# Side-chain changes in a minibinder against a bacterial epimerase/dehydratase protein

The target was a bacterial NAD-dependent epimerase/dehydratase domain-containing protein: MNVAIIGCGYVGNAVSRYWSQTLGLTVTATTTTPGRVENLEKIANRVMVVNGNDPEALKSVLQGQKTILLSVAAKDRDPQAYQLAYQKTAQTLATVLPQVPEVKQLIYTGSFGLYGDQNGATVDESSPVKPSSKNHEILYKAEQILLELASENLKVCILRLGGIYGPGREIVKIFSRMFGTTQAGNGRYPTAWIHLDDIIGAIEFVRQNQLEGIYNLVDNSNLTRRELIDLMCDKHDVPNVTWDVSQPNNRPYNVRVSNQKIQEAGYQFIHPQTLV

The starting design was a helical minibinder of 94 residues: SREEKYREVRRNGERLIERLARSSNPADRELLRELRRVFEEISDPDALVAALDEIAEDRFGNIDQQLDEGIIPKDSEIYQAVRDQRRAIRRFMD

Predicted complex (target, then binder):
Amino acid sequence: MNVAIIGCGYVGNAVSRYWSQTLGLTVTATTTTPGRVENLEKIANRVMVVNGNDPEALKSVLQGQKTILLSVAAKDRDPQAYQLAYQKTAQTLATVLPQVPEVKQLIYTGSFGLYGDQNGATVDESSPVKPSSKNHEILYKAEQILLELASENLKVCILRLGGIYGPGREIVKIFSRMFGTTQAGNGRYPTAWIHLDDIIGAIEFVRQNQLEGIYNLVDNSNLTRRELIDLMCDKHDVPNVTWDVSQPNNRPYNVRVSNQKIQEAGYQFIHPQTLV
Amino acid sequence: SREEKYREVRRNGERLIERLARSSNPADRELLRELRRVFEEISDPDALVAALDEIAEDRFGNIDQQLDEGIIPKDSEIYQAVRDQRRAIRRFMD
């Protein structure tokens, strides 16, 4: 009956709308920003203004809830903002959740970015992480704090999301700054994307099937960055990228992320191919 | 003060508009038109900042992902202008 969403950005808003309006669940949503309450009340049954570092406020959010979605995001890329949004919220939840035994399920939206650069290797949920930045180290710490909460009384599931796209953040818009430019390298390294519809669908699949542990959530496209860009430029009739192969690839990660675990669990993708 | 926070929202908004005006990117041109419309049509500070926050949720949301994907560099003038505007909006609304 009762679900809570801690952090209502792009993903949290969409899940709140789906859970409250399509499924008729009783949704409590949180924001750190009082000015957002009125809009969130249109897509949630109760809205609470809370900071993730406030244990008493978080406890009051969690009371009476069965399932918690943790979908916080830092306000910018400053490491202090990452520590506050991800690590501190996870630490505060670790203090509070033992005091709220009616909570049976915690779902966290994490990031595939933790896999880093592994020379294009295929990685799955048993593969090592290779954090490439201070922010990735902070995200990994937060993930580990949350996983340690798992017990006979609390199922914890982490969805390591691919790059997020969807309504208002279409893949062609995300890449639009590259069209007609010259880019370093050859672009022949893997991409990992996931549509918002499948993020909502997978979160609900996890809730219904009581999944626990780590699951990668990326689509089935298996495209290199160059191939993805080529498809976009062809479909939308925009100038393609010129690749300067005299320079090395400027890539933030280099892994092929396997989604086999969530598929074998029974999840059926709405958008198995990246929607260009 | 609240008045100082509002002046910061306007200053950062003008800076972002200047950066977008130099861009030929169609998504940047669309954002530019929307920002100009909001600044021209809304005179009440609370209403203006609320409208800017809504635009930020709709239009700025992928800029961090563009940084993460290497689509824009971390020293990008557009990224910095967007980040500064989001920070100013948050300070006013807090």
């Amino acid at each position: 009956m009762n679900v809570a969403i801690i952090g209502c950005g792009y993903v949290g808003n969409a899940v709140s709308r789906y859970w409250s309006q399509t499924l008729g669940l009783t949704v409590t949503a949180t924001t750190t920003t009082p000015g957002r309450v009125e809009n969130l009340e249109k897509i949630a049954n109760r809205v609470m203004v809370v900071n993730g570092n406030d244990p008493e406020a978080l406890k009051s959010v969690l009371q009476g809830q069965k399932t918690i979605l943790l979908s916080v995001a830092a306000k910018d890329r400053d490491p202090q903002a990452y520590q506050l949004a991800y690590q501190k919220t996870a630490q505060t939840l670790a203090t509070v959740l033992p005091q709220v035994p009616e909570v049976k399920q915690l779902i966290y939206t994490g990031s595939f970015g933790l896999y880093g650069d592994q020379n294009g290797a295929t990685v799955d949920e048993s593969s090592p992480v290779k954090p490439s930045s201070k922010n990735h180290e902070i995200l990994y710490k937060a993930e580990q704090i949350l996983l340690e909460l798992a017990s006979e009384n609390l199922k914890v599931c982490i969805l390591r999301l691919g790059g997020i796209y969807g309504p208002g953040r279409e893949i062609v818009k995300i890449f639009s700054r590259m069209f007609g430019t010259t880019q370093a390298g050859n672009g022949r390294y893997p991409t990992a994307w996931i549509h918002l519809d499948d993020i909502i669908g997978a979160i609900e699949f996890v809730r219904q099937n009581q999944l626990e542990g780590i699951y990668n959530l990326v689509d089935n496209s298996n495209l290199t960055r160059r191939e993805l860009i080529d498809l976009m430029c062809d479909k939308h009739d925009v100038p393609n990228v010129t690749w300067d192969v005299s320079q090395p690839n400027n890539r933030p990660y280099n892994v092929r992320v396997s989604n086999q675990k969530i598929q074998e669990a029974g999840y059926q993708f709405i958008h198995p191919q990246t929607l260009v | 003060s609240r008045e100082e926070k509002y002046r910061e929202v306007r200053r950062n908004g003008e800076r972002l508009i200047e950066r977008l005006a130099r861009s030929s990117n169609p998504a940047d041109r669309e954002l530019l038109r929307e920002l100009r419309r909001v600044f021209e049509e809304i005179s009440d500070p609370d209403a203006l900042v609320a409208a800017l926050d809504e635009i930020a949720e709709d239009r700025f949301g992928n800029i961090d992902q563009q940084l993460d994907e290497g689509i824009i560099p971390k020293d990008s003038e557009i990224y910095q202008a967007v980040r500064d505007q989001r920070r100013a909006i948050r300070r006013f609304m807090d």

The site was rich in positive charge, contributed by target Arg36, Lys75, Arg77, Arg169, Lys173, Arg177 and Arg225. It also offered nonpolar surface at target Ile174, Phe175, Met178 and Trp193. The binder met it mainly through its third and fourth helices and the loop between them.

All structures and outcomes here were computed rather than measured, and real binding may differ.

Round 1. The starting sequence served as the working design for Asp53Asn, a mutation in helix 3 at an aspartate that formed a salt bridge with target Arg36. It was predicted to be neutral. The asparagine made no steady contact, while binder Arg90 gained a salt bridge with target Asp76. The bridge at position 53 seemed dispensable, perhaps because binder Glu57 also paired with that arginine. The mutation was not kept.

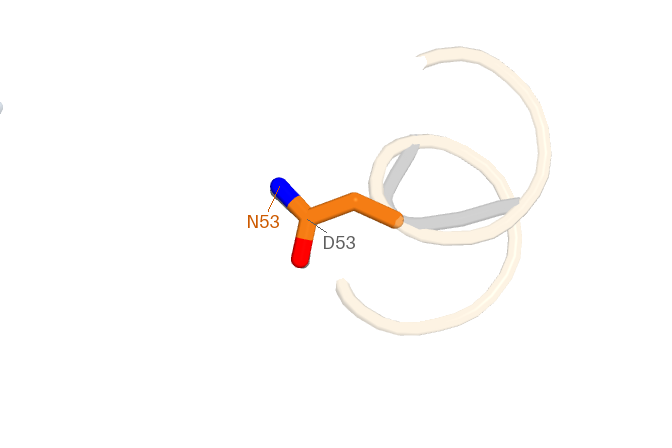
Asp53Asn, with the old binder laid onto the new pose, the old side chain gray and the new one orange; target residues, blue in close-ups, are too distant to appear here. Throughout, dashed lines are the polar contacts of just the one model drawn; the text goes by what most predictions agree on, which may be fewer bonds.

Round 2. Gly61Asp in helix 3 was combined with Ile78Val in helix 4. The glycine only grazed target Arg169, and the isoleucine rested against target Arg177. Predicted binding was essentially unchanged, and neither mutation was retained. Binder Asp61 formed a salt bridge with target Arg169, whereas the shorter valine scarcely reached target Arg177. A gain may have offset a loss, although the pair could not separate the two.

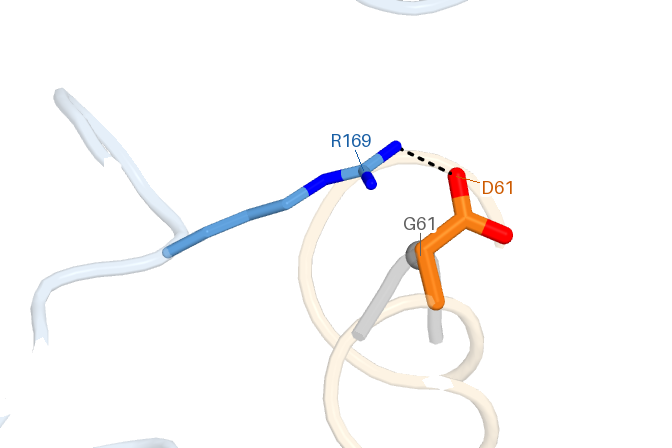
Gly61Asp beside target Arg169.

Round 3. Gly61Ser and Asn62Arg altered neighbours in helix 3, the first in marginal contact with target Arg169 and the second packed against it. Together they were predicted to be neutral, so the working design stood. The serine hydrogen-bonded to target Arg169, and the new arginine kept the packing and bonded to the backbone of target Gly168. These polar contacts may have been worth little more than the bonds to water they replaced.

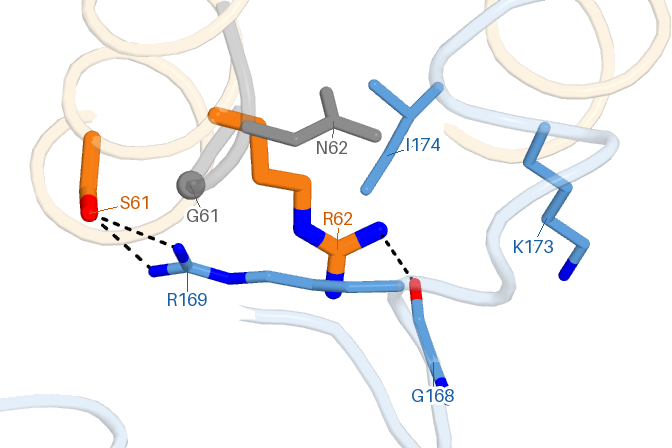
Asn62Arg and Gly61Ser with target Gly168, Arg169, Lys173 and Ile174.

Round 4. Gln66Val replaced a helix 3 glutamine that lay against target Ile174 and Arg177, hydrogen-bonding to the backbone of the former and also to the latter. Predicted binding was neither stronger nor weaker, and the glutamine stayed. The valine only brushed target Ile174. New contacts elsewhere, including a backbone hydrogen bond from binder Asp58 to target Arg169, may have compensated.

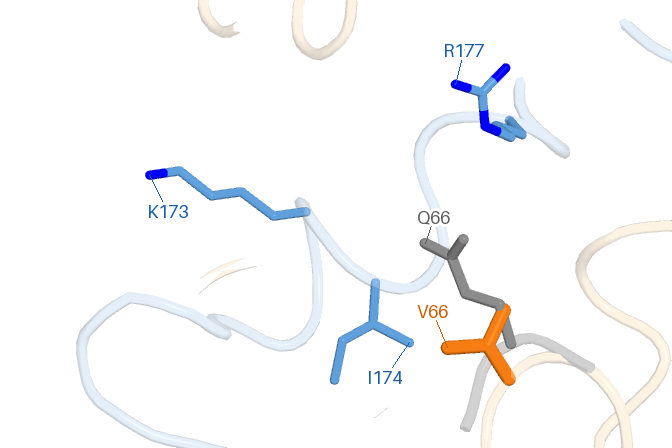
Gln66Val with target Lys173, Ile174 and Arg177.

Round 5. Asp53Glu lengthened a salt-bridge partner of target Arg36, while Arg83Gly removed a helix 4 side chain that hardly reached target Asp76. The combination was neutral in the prediction and was set aside. Binder Glu53 lay against target Thr33 instead of pairing with the arginine. Binder Glu57 and Arg87 also lost their salt bridges, though binder Arg90 gained one. The contacts did not explain why these losses were tolerated.

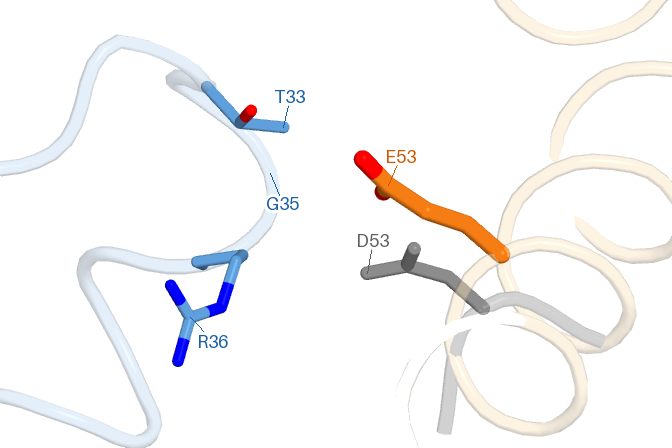
Asp53Glu with target Thr33, Gly35 and Arg36.

Round 6. Met93Gln changed a residue near the end of helix 4 that sat against target Thr33 and Gly35. The substitution left predicted binding about where it was. Glutamine covered the same two residues, suggesting that a flexible side chain of similar length sufficed even when polar. The working design kept methionine.

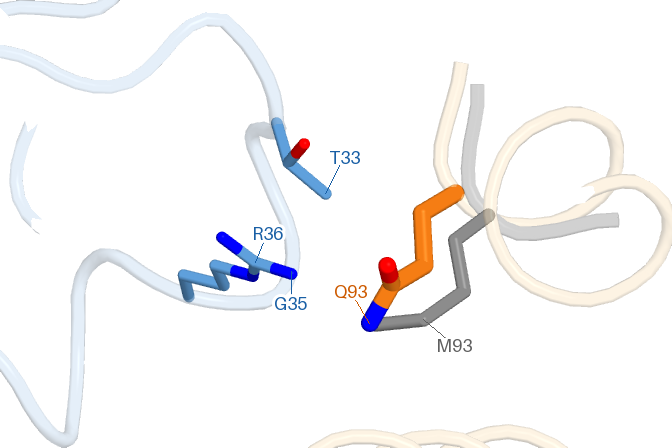
Met93Gln with target Thr33, Gly35 and Arg36.

Round 7. Asp64Tyr in helix 3 and Ile78Gln in helix 4 replaced residues that leaned on target Arg77 and Arg177, respectively. This pair was predicted to be neutral and was not carried forward. The tyrosine preserved its packing and added a hydrogen bond to the backbone of target Lys75, but the glutamine made only faint contact with target Arg177. As in round 2, looser packing at position 78 may have cancelled a gain elsewhere.

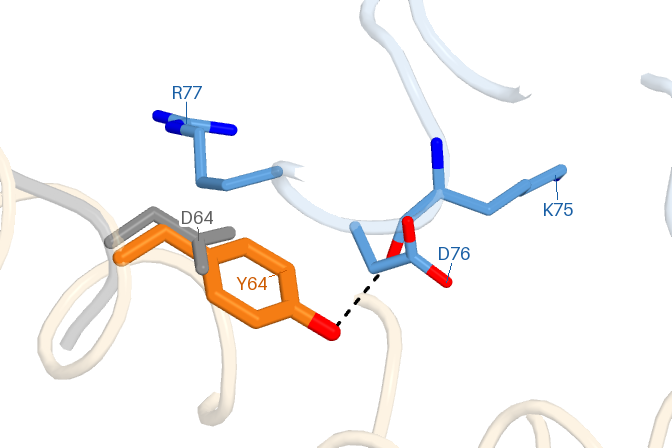
Asp64Tyr with target Lys75, Asp76 and Arg77.

Round 8. Tyr79Arg exchanged a helix 4 tyrosine that lightly touched target Arg77. No appreciable change in binding was predicted, and tyrosine was retained. The new arginine placed its positive charge near that of target Arg77. Any repulsion was apparently small, possibly because long, flexible side chains can keep their charges in water.

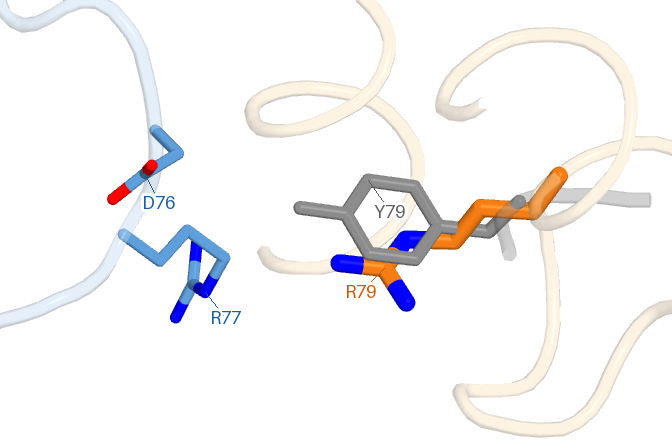
Tyr79Arg with target Asp76 and Arg77.

Round 9. Ala50Arg in helix 3 was paired with Arg90Tyr in helix 4. The alanine had no steady contact; the old arginine packed against target Lys75 and bonded to its backbone, bringing two positive charges together. Predicted binding was stronger, and both mutations entered the working design. Binder Arg50 formed a salt bridge with target Glu38, while binder Tyr90 stayed against target Lys75 and hydrogen-bonded to target Arg36. The added charge pair, the relief of repulsion or both could have been responsible, since neither mutation was tested alone.

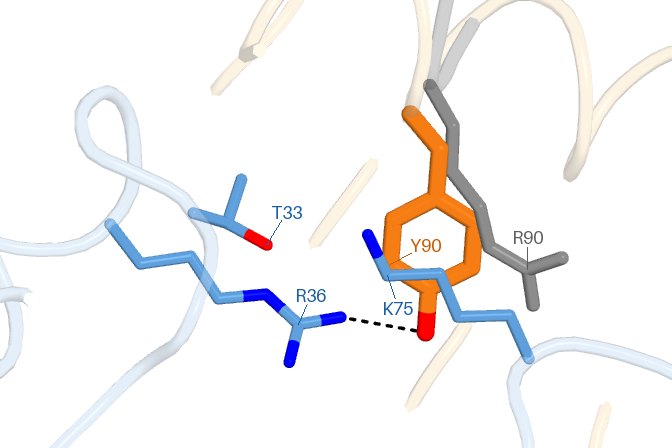
Arg90Tyr with target Thr33, Arg36 and Lys75.

Round 10. Asp58Thr altered a helix 3 aspartate that made only glancing contact with target Tyr10, Gly168 and Arg169. The mutation was predicted to be beneficial and was adopted. Threonine settled against target Tyr10 and Gly168, and its backbone hydrogen-bonded to target Arg169. A small uncharged side chain bearing a methyl group probably fitted this spot more readily than a strongly hydrated carboxylate, despite the arginine nearby.

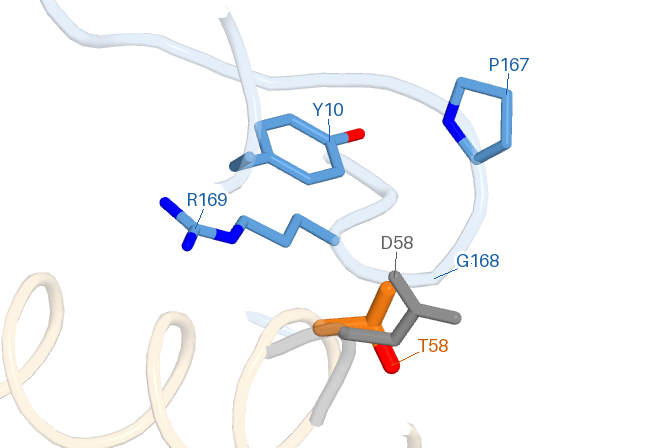
Asp58Thr with target Tyr10, Pro167, Gly168 and Arg169.

Round 11. Asn62Val lay one turn further along helix 3. In the working design, the asparagine bonded to the backbone of target Gly168 and touched target Arg169 and Ile174. The model predicted stronger binding, and valine was carried forward. It gave up the hydrogen bond but packed against target Arg169, Lys173 and Ile174. The isoleucine and the hydrocarbon stems of the two basic residues likely offered a surface suited to a compact nonpolar group, consistent with the lack of gain from arginine in round 3.

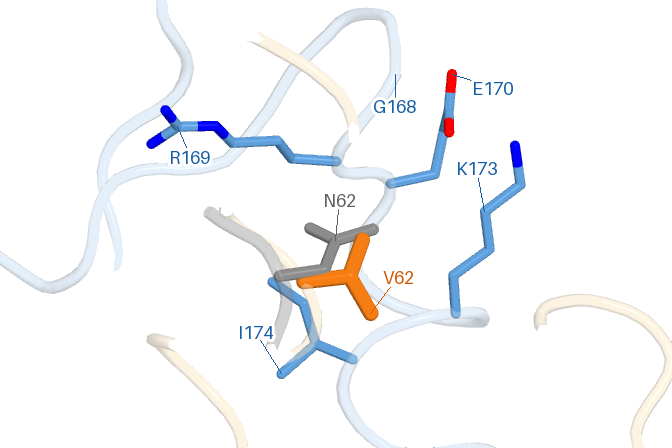
Asn62Val with target Gly168, Arg169, Glu170, Lys173 and Ile174.

Round 12. Gln66Ala truncated the glutamine, which now bonded to the backbones of target Lys173 and Ile174 and to target Arg177, while packing against the latter two. The change was predicted to be neutral and was not kept. Alanine retained only a slight touch on target Ile174, and binder Glu69 gained a hydrogen bond to target Tyr253. Together with round 4, this suggested that the glutamine's bonds contributed little net stability.

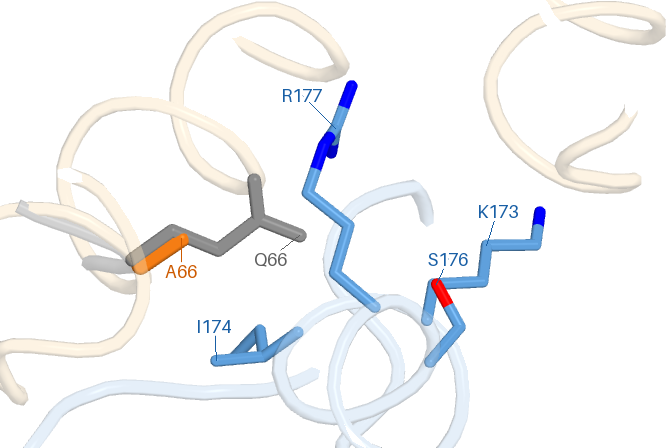
Gln66Ala with target Lys173, Ile174, Ser176 and Arg177.

Round 13. Arg87His and Met93Glu both fell in helix 4. The arginine formed a salt bridge with target Asp76, and the methionine lay across target Thr33, Gly35 and Arg36. Predicted binding remained similar, leaving the working design unaltered. Histidine lost the bridge, but binder Arg83 took it up, which may have covered the loss. The glutamate kept contact with target Thr33 and Gly35, including a backbone-to-backbone hydrogen bond to the glycine that required no particular side chain.

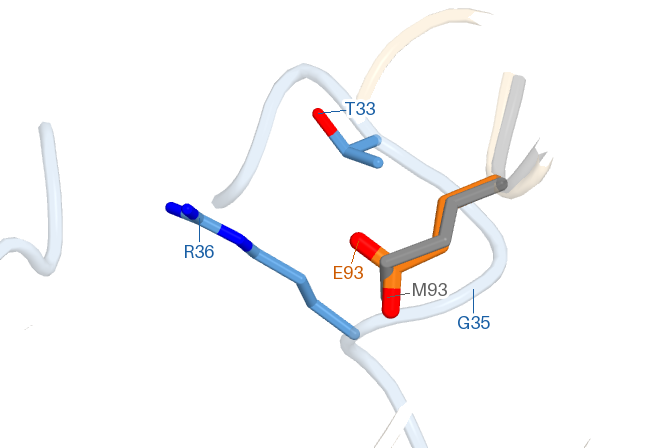
Met93Glu with target Thr33, Gly35 and Arg36.

Round 14. Glu57Ile and Gln66Met replaced two polar residues in helix 3. The glutamate packed and paired with target Arg36, and its backbone bonded to target Arg169; the glutamine made the contacts described in round 12. The predicted effect was neutral, and neither was adopted. Isoleucine lost the salt bridge but kept the backbone bond and lay against target Gly9 and Arg36. Methionine touched target Ile174 and Arg177 without hydrogen bonds. Nonpolar packing may have substituted for the lost polar interactions.

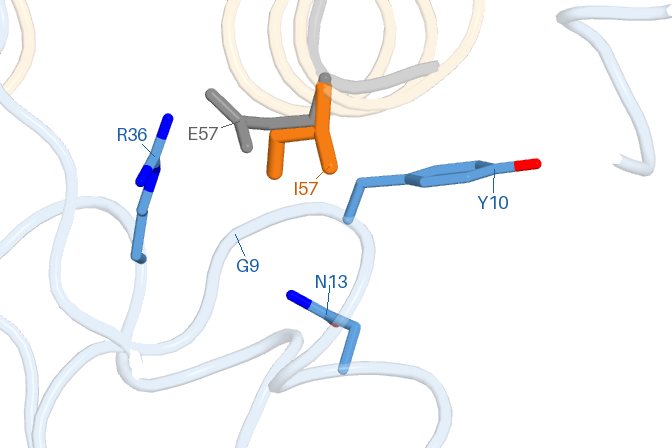
Glu57Ile with target Gly9, Tyr10, Asn13 and Arg36.

The best design overall carried Ala50Arg, Asp58Thr, Asn62Val and Arg90Tyr. Its predicted binding was far stronger than that of the starting design, and its interface was modelled with confidence.

Its sequence was: SREEKYREVRRNGERLIERLARSSNPADRELLRELRRVFEEISDPDALVRALDEIAETRFGVIDQQLDEGIIPKDSEIYQAVRDQRRAIYRFMD

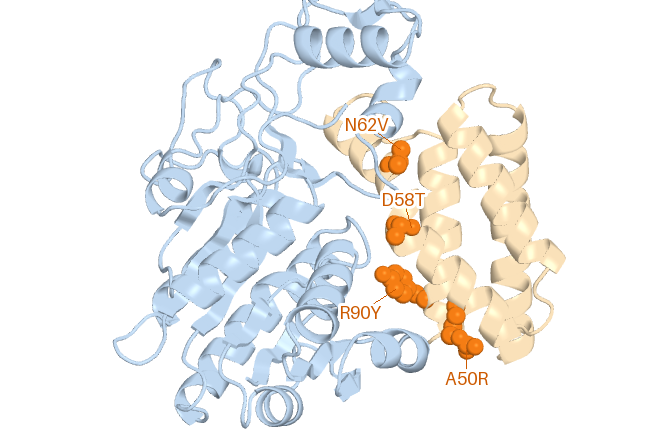
The whole final complex, with the target pale blue, the binder pale orange and the side chains that differ from the start as orange spheres.

Against this target, the predictions favored small, uncharged side chains that packed closely in helix 3: threonine at binder position 58 against target Tyr10, and valine at 62 against target Arg169, Lys173 and Ile174. They also favored, as a pair, arginine at binder position 50 opposite target Glu38 and tyrosine at 90 beside target Lys75 and Arg36.

Other parts of the modelled interface were never varied, so their importance remained an inference. Binder Gln65, Glu69 and Ile71 covered the nonpolar surface around target Ile174, Met178 and Trp193, while binder Asp28, Asp68 and Glu69 paired with target Arg177, Arg77 and Arg225, respectively. Binder positions 53, 66 and 93 each tolerated more than one replacement.

No round was predicted to be deleterious, so the main thing to avoid was reliance on extra hydrogen bonds or on acidic residues merely because the site was basic. The predictions favored a close local fit, with opposite charges placed where they could pair and, more tentatively, no positive charge pressed against target Lys75.